# Reading a nanobody interface with a BrnT family toxin

The target, a bacterial BrnT family toxin: MEFDWLDAPFDLRKISPKEIEESFEDPFSLRLLPDAGGEADKARYFNLGKSVSDRGVFTIFWTDGKRYRAIMAREMTPEELAFYDRKNAESTY

The starting nanobody: QLQLVESGGGLVQAGGSMRLSCAASRNISTFYVGWHRQAPGKQRELVAKIAGKGTRHADSVKGRFTISRDNTKNTVYLQMNSLKVEDTAVYYCAAYDKDRNLEYWGQGTQVTVSS

The site combines target loop residues D26, P27, F28 and S91 to Y93 with helical E22, E25, Y84, D85, N88 and A89, and the stretch from K50 to V52. Numbering is sequential along each chain and follows no antibody scheme. All structures, and every judgment of whether binding rises, falls or holds, are computed rather than measured. Each round edits the best nanobody so far, called the reference.

## Round 1

The edits are K to R at position 53 and G to F at position 54, in the binder's CDR2 loop. K53 has no lasting target contact, and G54 grazes target P27 and F28.

The predicted verdict is reduced binding. The variant cannot be placed reliably, so contacts offer no explanation. The start remains the reference.

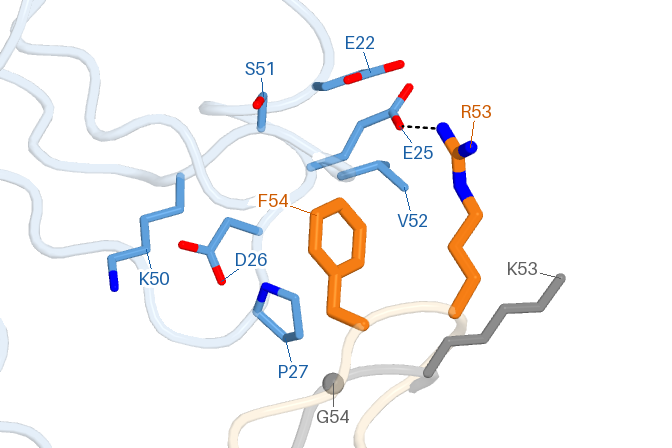
G54F and K53R near target E22, E25, P27 and V52, with old side chains gray, new ones orange and target residues blue. Dashes in these pictures mark polar contacts in a single prediction; some don't hold up in repeat predictions, and the text doesn't count them.

## Round 2

In CDR1, the edits are Y to L at position 32 and G to H at position 34. Y32 hydrogen-bonds to the target's P27 backbone and lies against P27, F28, T92 and Y93. G34 brushes target T92.

In this variant, predicted binding is far weaker than in the reference, with no dependable pose. Leucine lacks tyrosine's ring and hydroxyl, and histidine may crowd the interface; either could be responsible.

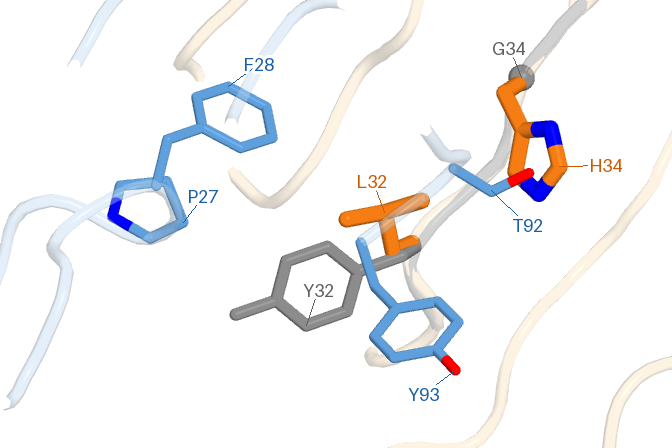
Y32L and G34H overlaid on the earlier pose, with target P27, F28, T92 and Y93.

## Round 3

Next come K to L at position 49 and Y to L at position 96. K49, in CDR2, touches target F28, N88 and T92, hydrogen-bonding to the N88 side chain and the N88 and S91 backbones. Y96, in CDR3, rests on target Y93.

Taken as a whole, the variant is expected to bind far less tightly. Its placement is uncertain, but leucine's inability to replace lysine's hydrogen bonds is a plausible cause.

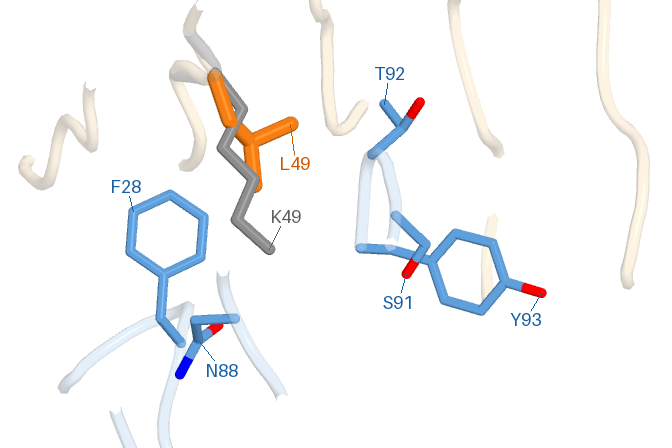
K49L overlaid on the earlier pose, with target F28, N88 and S91.

## Round 4

The edits are K to D at position 49 and Y to K at position 96, again replacing the partners of target N88 and Y93.

Following these edits, the modelled binder holds far more weakly and has no clear pose. Aspartate is short and cannot donate lysine's hydrogen bonds, though losing the ring at 96 may also matter.

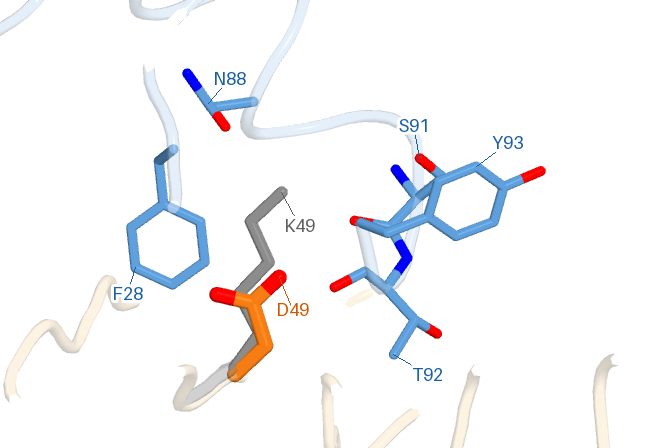
K49D overlaid on the earlier pose, with target N88, S91 and T92.

## Round 5

This round pairs K to R at position 53 with R to F at position 56. K53 has no steady partner. R56, in CDR2, forms a salt bridge with target D26, touches F28 and hydrogen-bonds to Y84, but sits near the target's positive K50.

The computed verdict is greatly improved binding, and this variant becomes the reference. R53 meets target V52, while F56 lies across target F28, D85, N88 and A89. Binder K62 gains a salt bridge with target D85, although binder D59 brings a like charge near that aspartate. Burying a ring and easing repulsion from K50 may outweigh the lost polar contacts, but neither edit is tested alone.

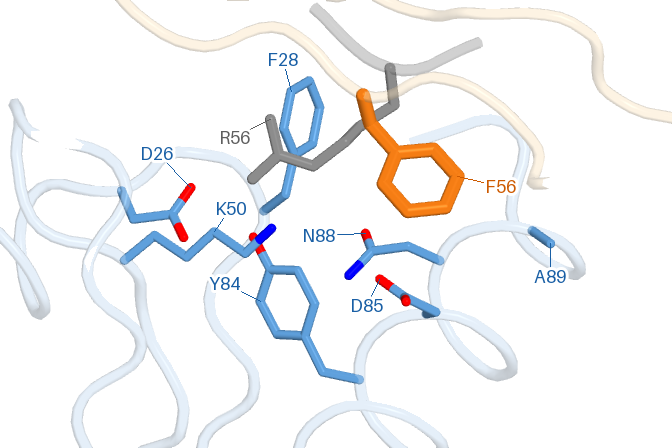
R56F among target D26, F28, K50, D85, N88 and A89.

## Round 6

The edits are T to Y at position 55 and F to H at position 56. T55 skims target F28, while F56 covers F28, D85, N88 and A89.

In this variant, the predicted bond with the target is much weaker. Y55 still only skims F28, and H56 keeps just N88. The smaller, more polar ring probably covers this patch poorly.

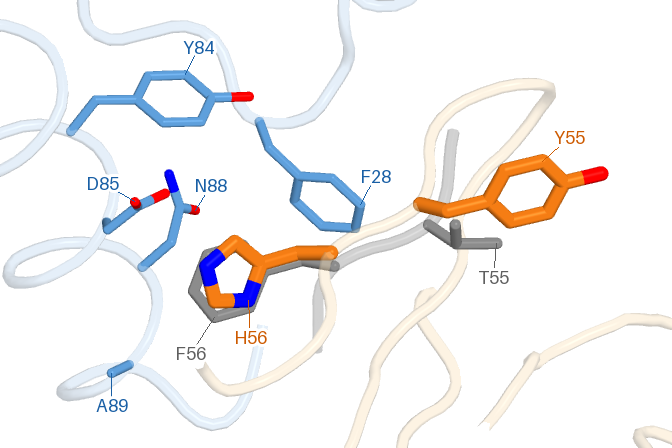
F56H and T55Y beside target F28, D85 and N88.

## Round 7

Here the edits are Y to W at position 32 and K to N at position 49. Y32 contacts target P27, F28 and Y93, and K49 hydrogen-bonds to target N88 and S91.

Together, the edits are expected to loosen binding greatly. No trustworthy pose emerges; tryptophan may be too bulky here, or asparagine too short to reach lysine's partners.

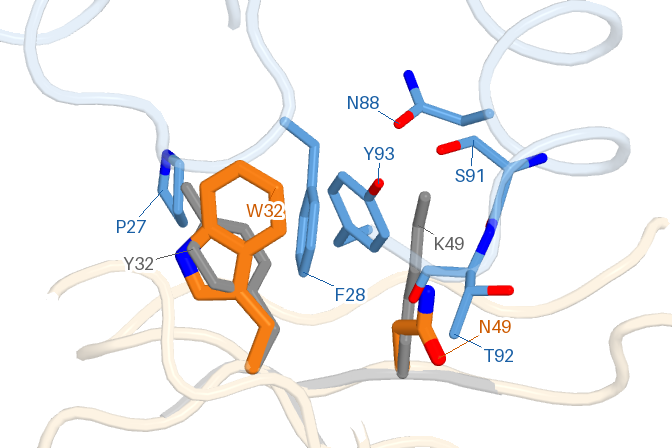
Y32W and K49N overlaid on the earlier pose, with target P27, F28, N88 and S91.

## Round 8

The edits are I to Q at position 50 and E to Y at position 103. I50 hardly reaches target F28, while E103, in CDR3, hydrogen-bonds to target T92.

Following these edits, predicted binding falls sharply, and the pose is unresolved. Glutamine might disturb the nanobody's own packing, but the contacts do not settle the cause.

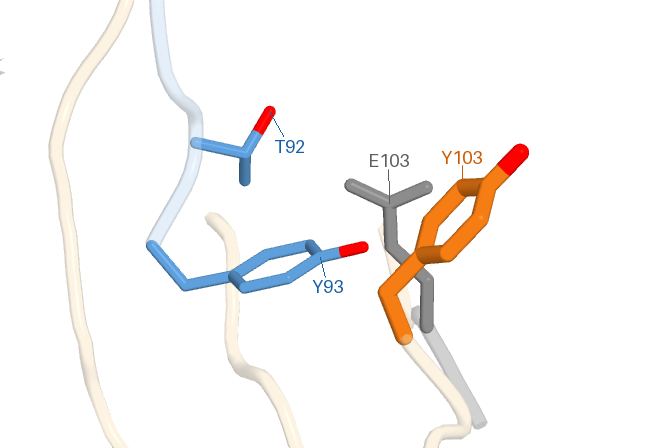
E103Y overlaid on the earlier pose, with target T92 and Y93.

## Round 9

Next are R to N at position 53 and F to N at position 56. R53 leans on target V52, and F56 on target F28 and the helix around N88.

The predicted verdict is greatly reduced binding, without a reliable placement. Short, polar asparagines probably cannot cover the surface that the larger side chains bury.

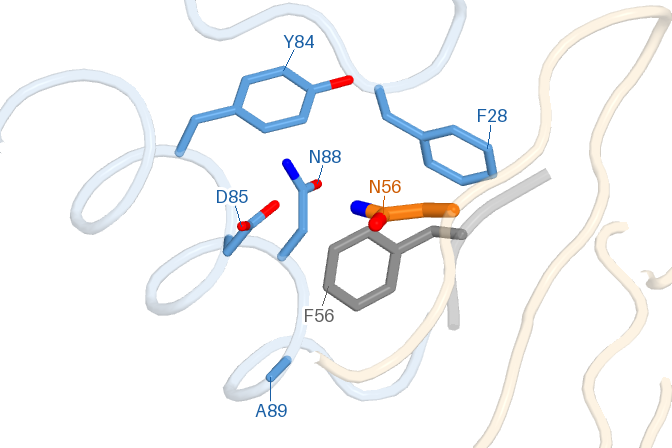
F56N near target F28, D85, N88 and A89.

## Round 10

The edits are G to F at position 54 and F to W at position 56. G54 only grazes target P27 and F28, while F56 touches F28, D85, N88 and A89.

In this variant, modelled binding is stronger, making it the reference. F54 spreads over target E22, E25, D26, P27, S51 and V52. W56 keeps phenylalanine's partners, adds target Y84 and hydrogen-bonds to D85, although binder Y32 loses its hydrogen bond to target P27.

Broader aromatic coverage and tryptophan's NH donor plausibly explain the gain. F54 also appears in the losing pair of round 1, so either its value depends on its neighbors or W56 supplies the benefit.

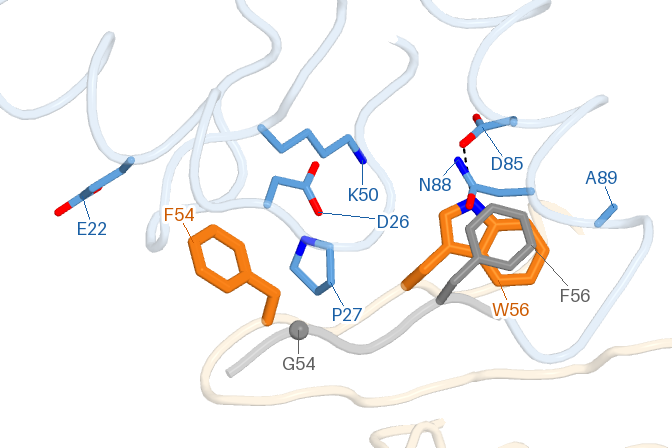
F56W and G54F with target E22, D26, P27, D85 and N88.

## Round 11

This round combines F to R at position 54 with W to Y at position 56. F54 covers the target patch around P27 and V52, and W56 hydrogen-bonds to target D85.

Taken as a whole, the variant is predicted to bind far less tightly. Binder R54 forms salt bridges with the target's D26 and D54 but approaches its positive K50. Y56 lacks the Y84 and D85 contacts, and binder R53 loses a salt bridge with target E25. The new charge pairs apparently cannot repay these costs.

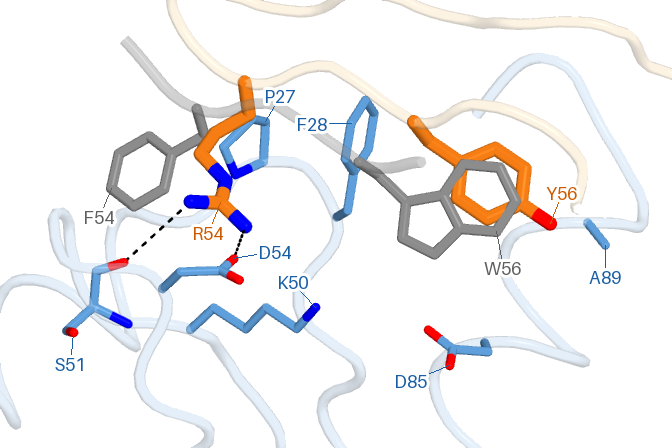
F54R and W56Y with target F28, K50, D54 and D85.

## Round 12

The edits are F to R at position 54 and W to I at position 56, replacing the rings over target P27 and the D85 helix.

Following these edits, computed binding is much weaker. Binder R54 again pairs with target D54 near K50, I56 reaches only target F28 and N88, and binder R53 leaves target E25 and V52. Repulsion and reduced packing may both contribute.

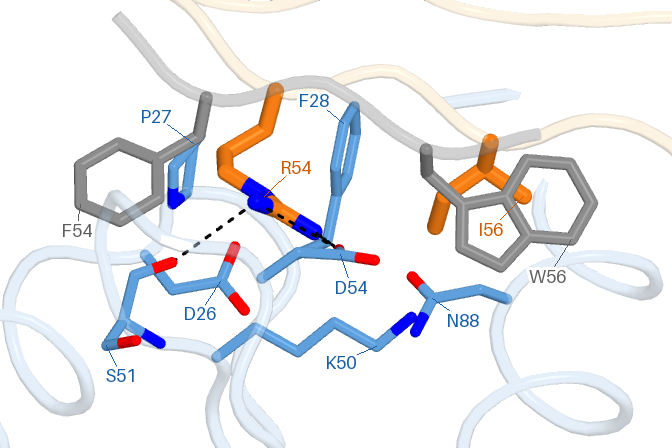
F54R and W56I with target F28, K50, D54 and N88.

## Round 13

The edits are K to Q at position 49 and T to M at position 55. K49 hydrogen-bonds to target N88 and S91, while T55 brushes target F28.

The predicted verdict is a large loss of binding, with no settled pose. Glutamine can donate hydrogen bonds, so lysine's charge or reach may matter, though methionine could share the blame.

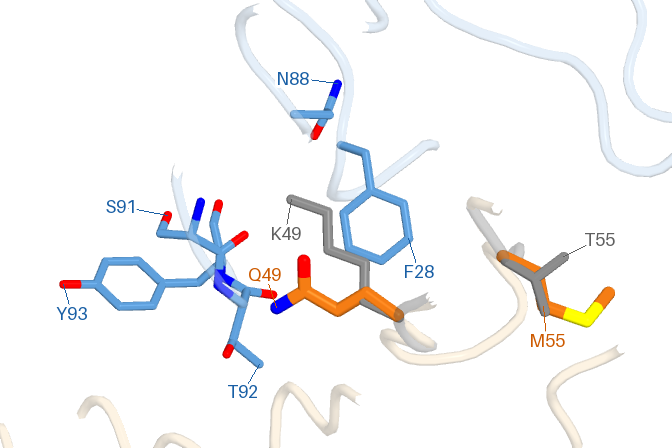
K49Q and T55M overlaid on the earlier pose, with target F28, N88 and S91.

## Round 14

Next come W to Q at position 56 and Y to M at position 96. W56 spans target F28 and the D85 helix, and Y96 touches target Y93.

In this variant, predicted binding is far weaker. M96 still meets Y93. Q56 hydrogen-bonds to target Y84 but gives up D85 and A89, suggesting that flexible chains replace these broad rings poorly.

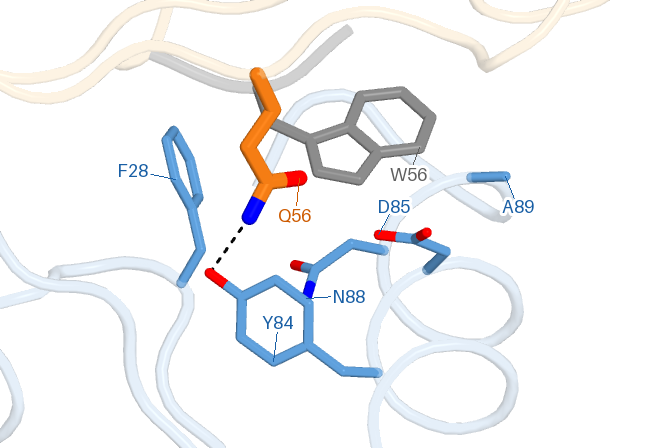
W56Q with target F28, Y84, D85 and A89.

## Round 15

The edits are Y to D at position 32 and F to I at position 54. Both rings touch target P27, with Y32 extending to Y93 and F54 to V52.

Taken together, they are expected to weaken binding greatly. The pose is uncertain, but aspartate probably suits the nonpolar P27 and F28 poorly, and isoleucine offers less surface than phenylalanine.

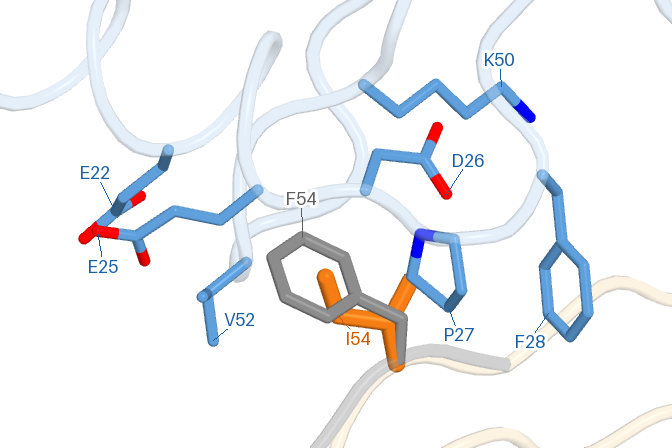
F54I overlaid on the earlier pose, with target E25, P27 and V52.

## Round 16

The edits are V to Q at position 33 and W to D at position 56. V33 grazes target T92, while W56 lies against target F28 and hydrogen-bonds to D85.

Following these edits, the binder is predicted to hold far more weakly and cannot be placed reliably. Aspartate removes the ring and may repel D85, while glutamine might unsettle the nanobody's fold.

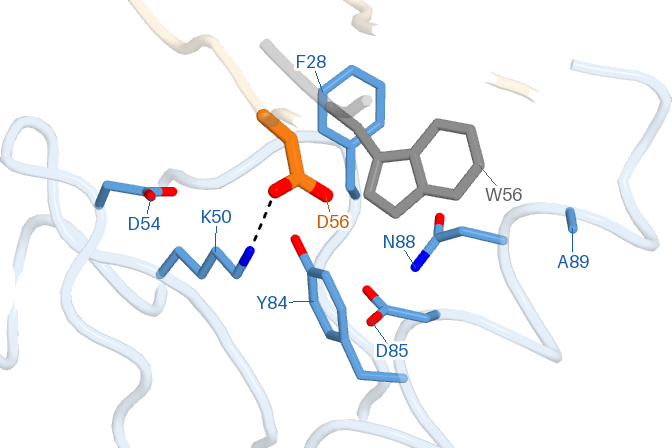
W56D near target F28, Y84, D85 and N88.

## What the predictions favor

The best-ranked design comes from round 10. It carries R53, F54 and W56, has a confidently modelled interface, and is predicted to bind far better than the start.

Its sequence: QLQLVESGGGLVQAGGSMRLSCAASRNISTFYVGWHRQAPGKQRELVAKIAGRFTWHADSVKGRFTISRDNTKNTVYLQMNSLKVEDTAVYYCAAYDKDRNLEYWGQGTQVTVSS

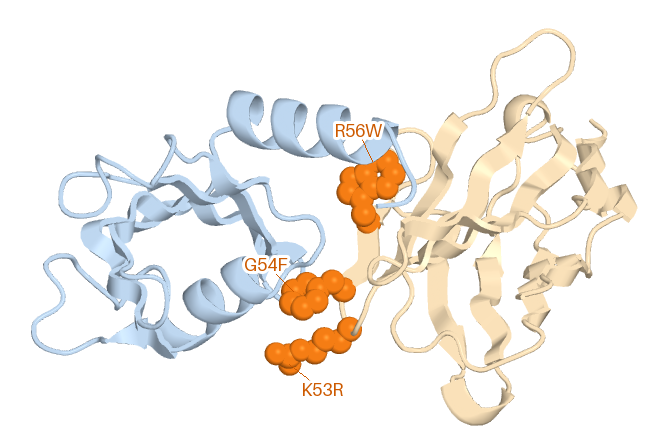
The final complex, with the target pale blue, the binder pale orange and side chains that differ from the start as orange spheres.

The predictions favor a large aromatic side chain at binder position 56, spanning target F28 and the D85 helix. The best combination puts tryptophan there, phenylalanine at 54 over target P27, and arginine at 53 beside target E25 and V52. They also favor keeping binder K49 for its hydrogen bonds to target N88 and S91, Y32 against target P27 and F28, and Y96 against target Y93.

Because the edits come in pairs, each position's share is an inference. Within that limit, the predictions argue against replacing K49 or Y32, placing smaller or more polar residues at 56, and trading aromatic coverage for positive charge beside target K50, even when salt bridges form.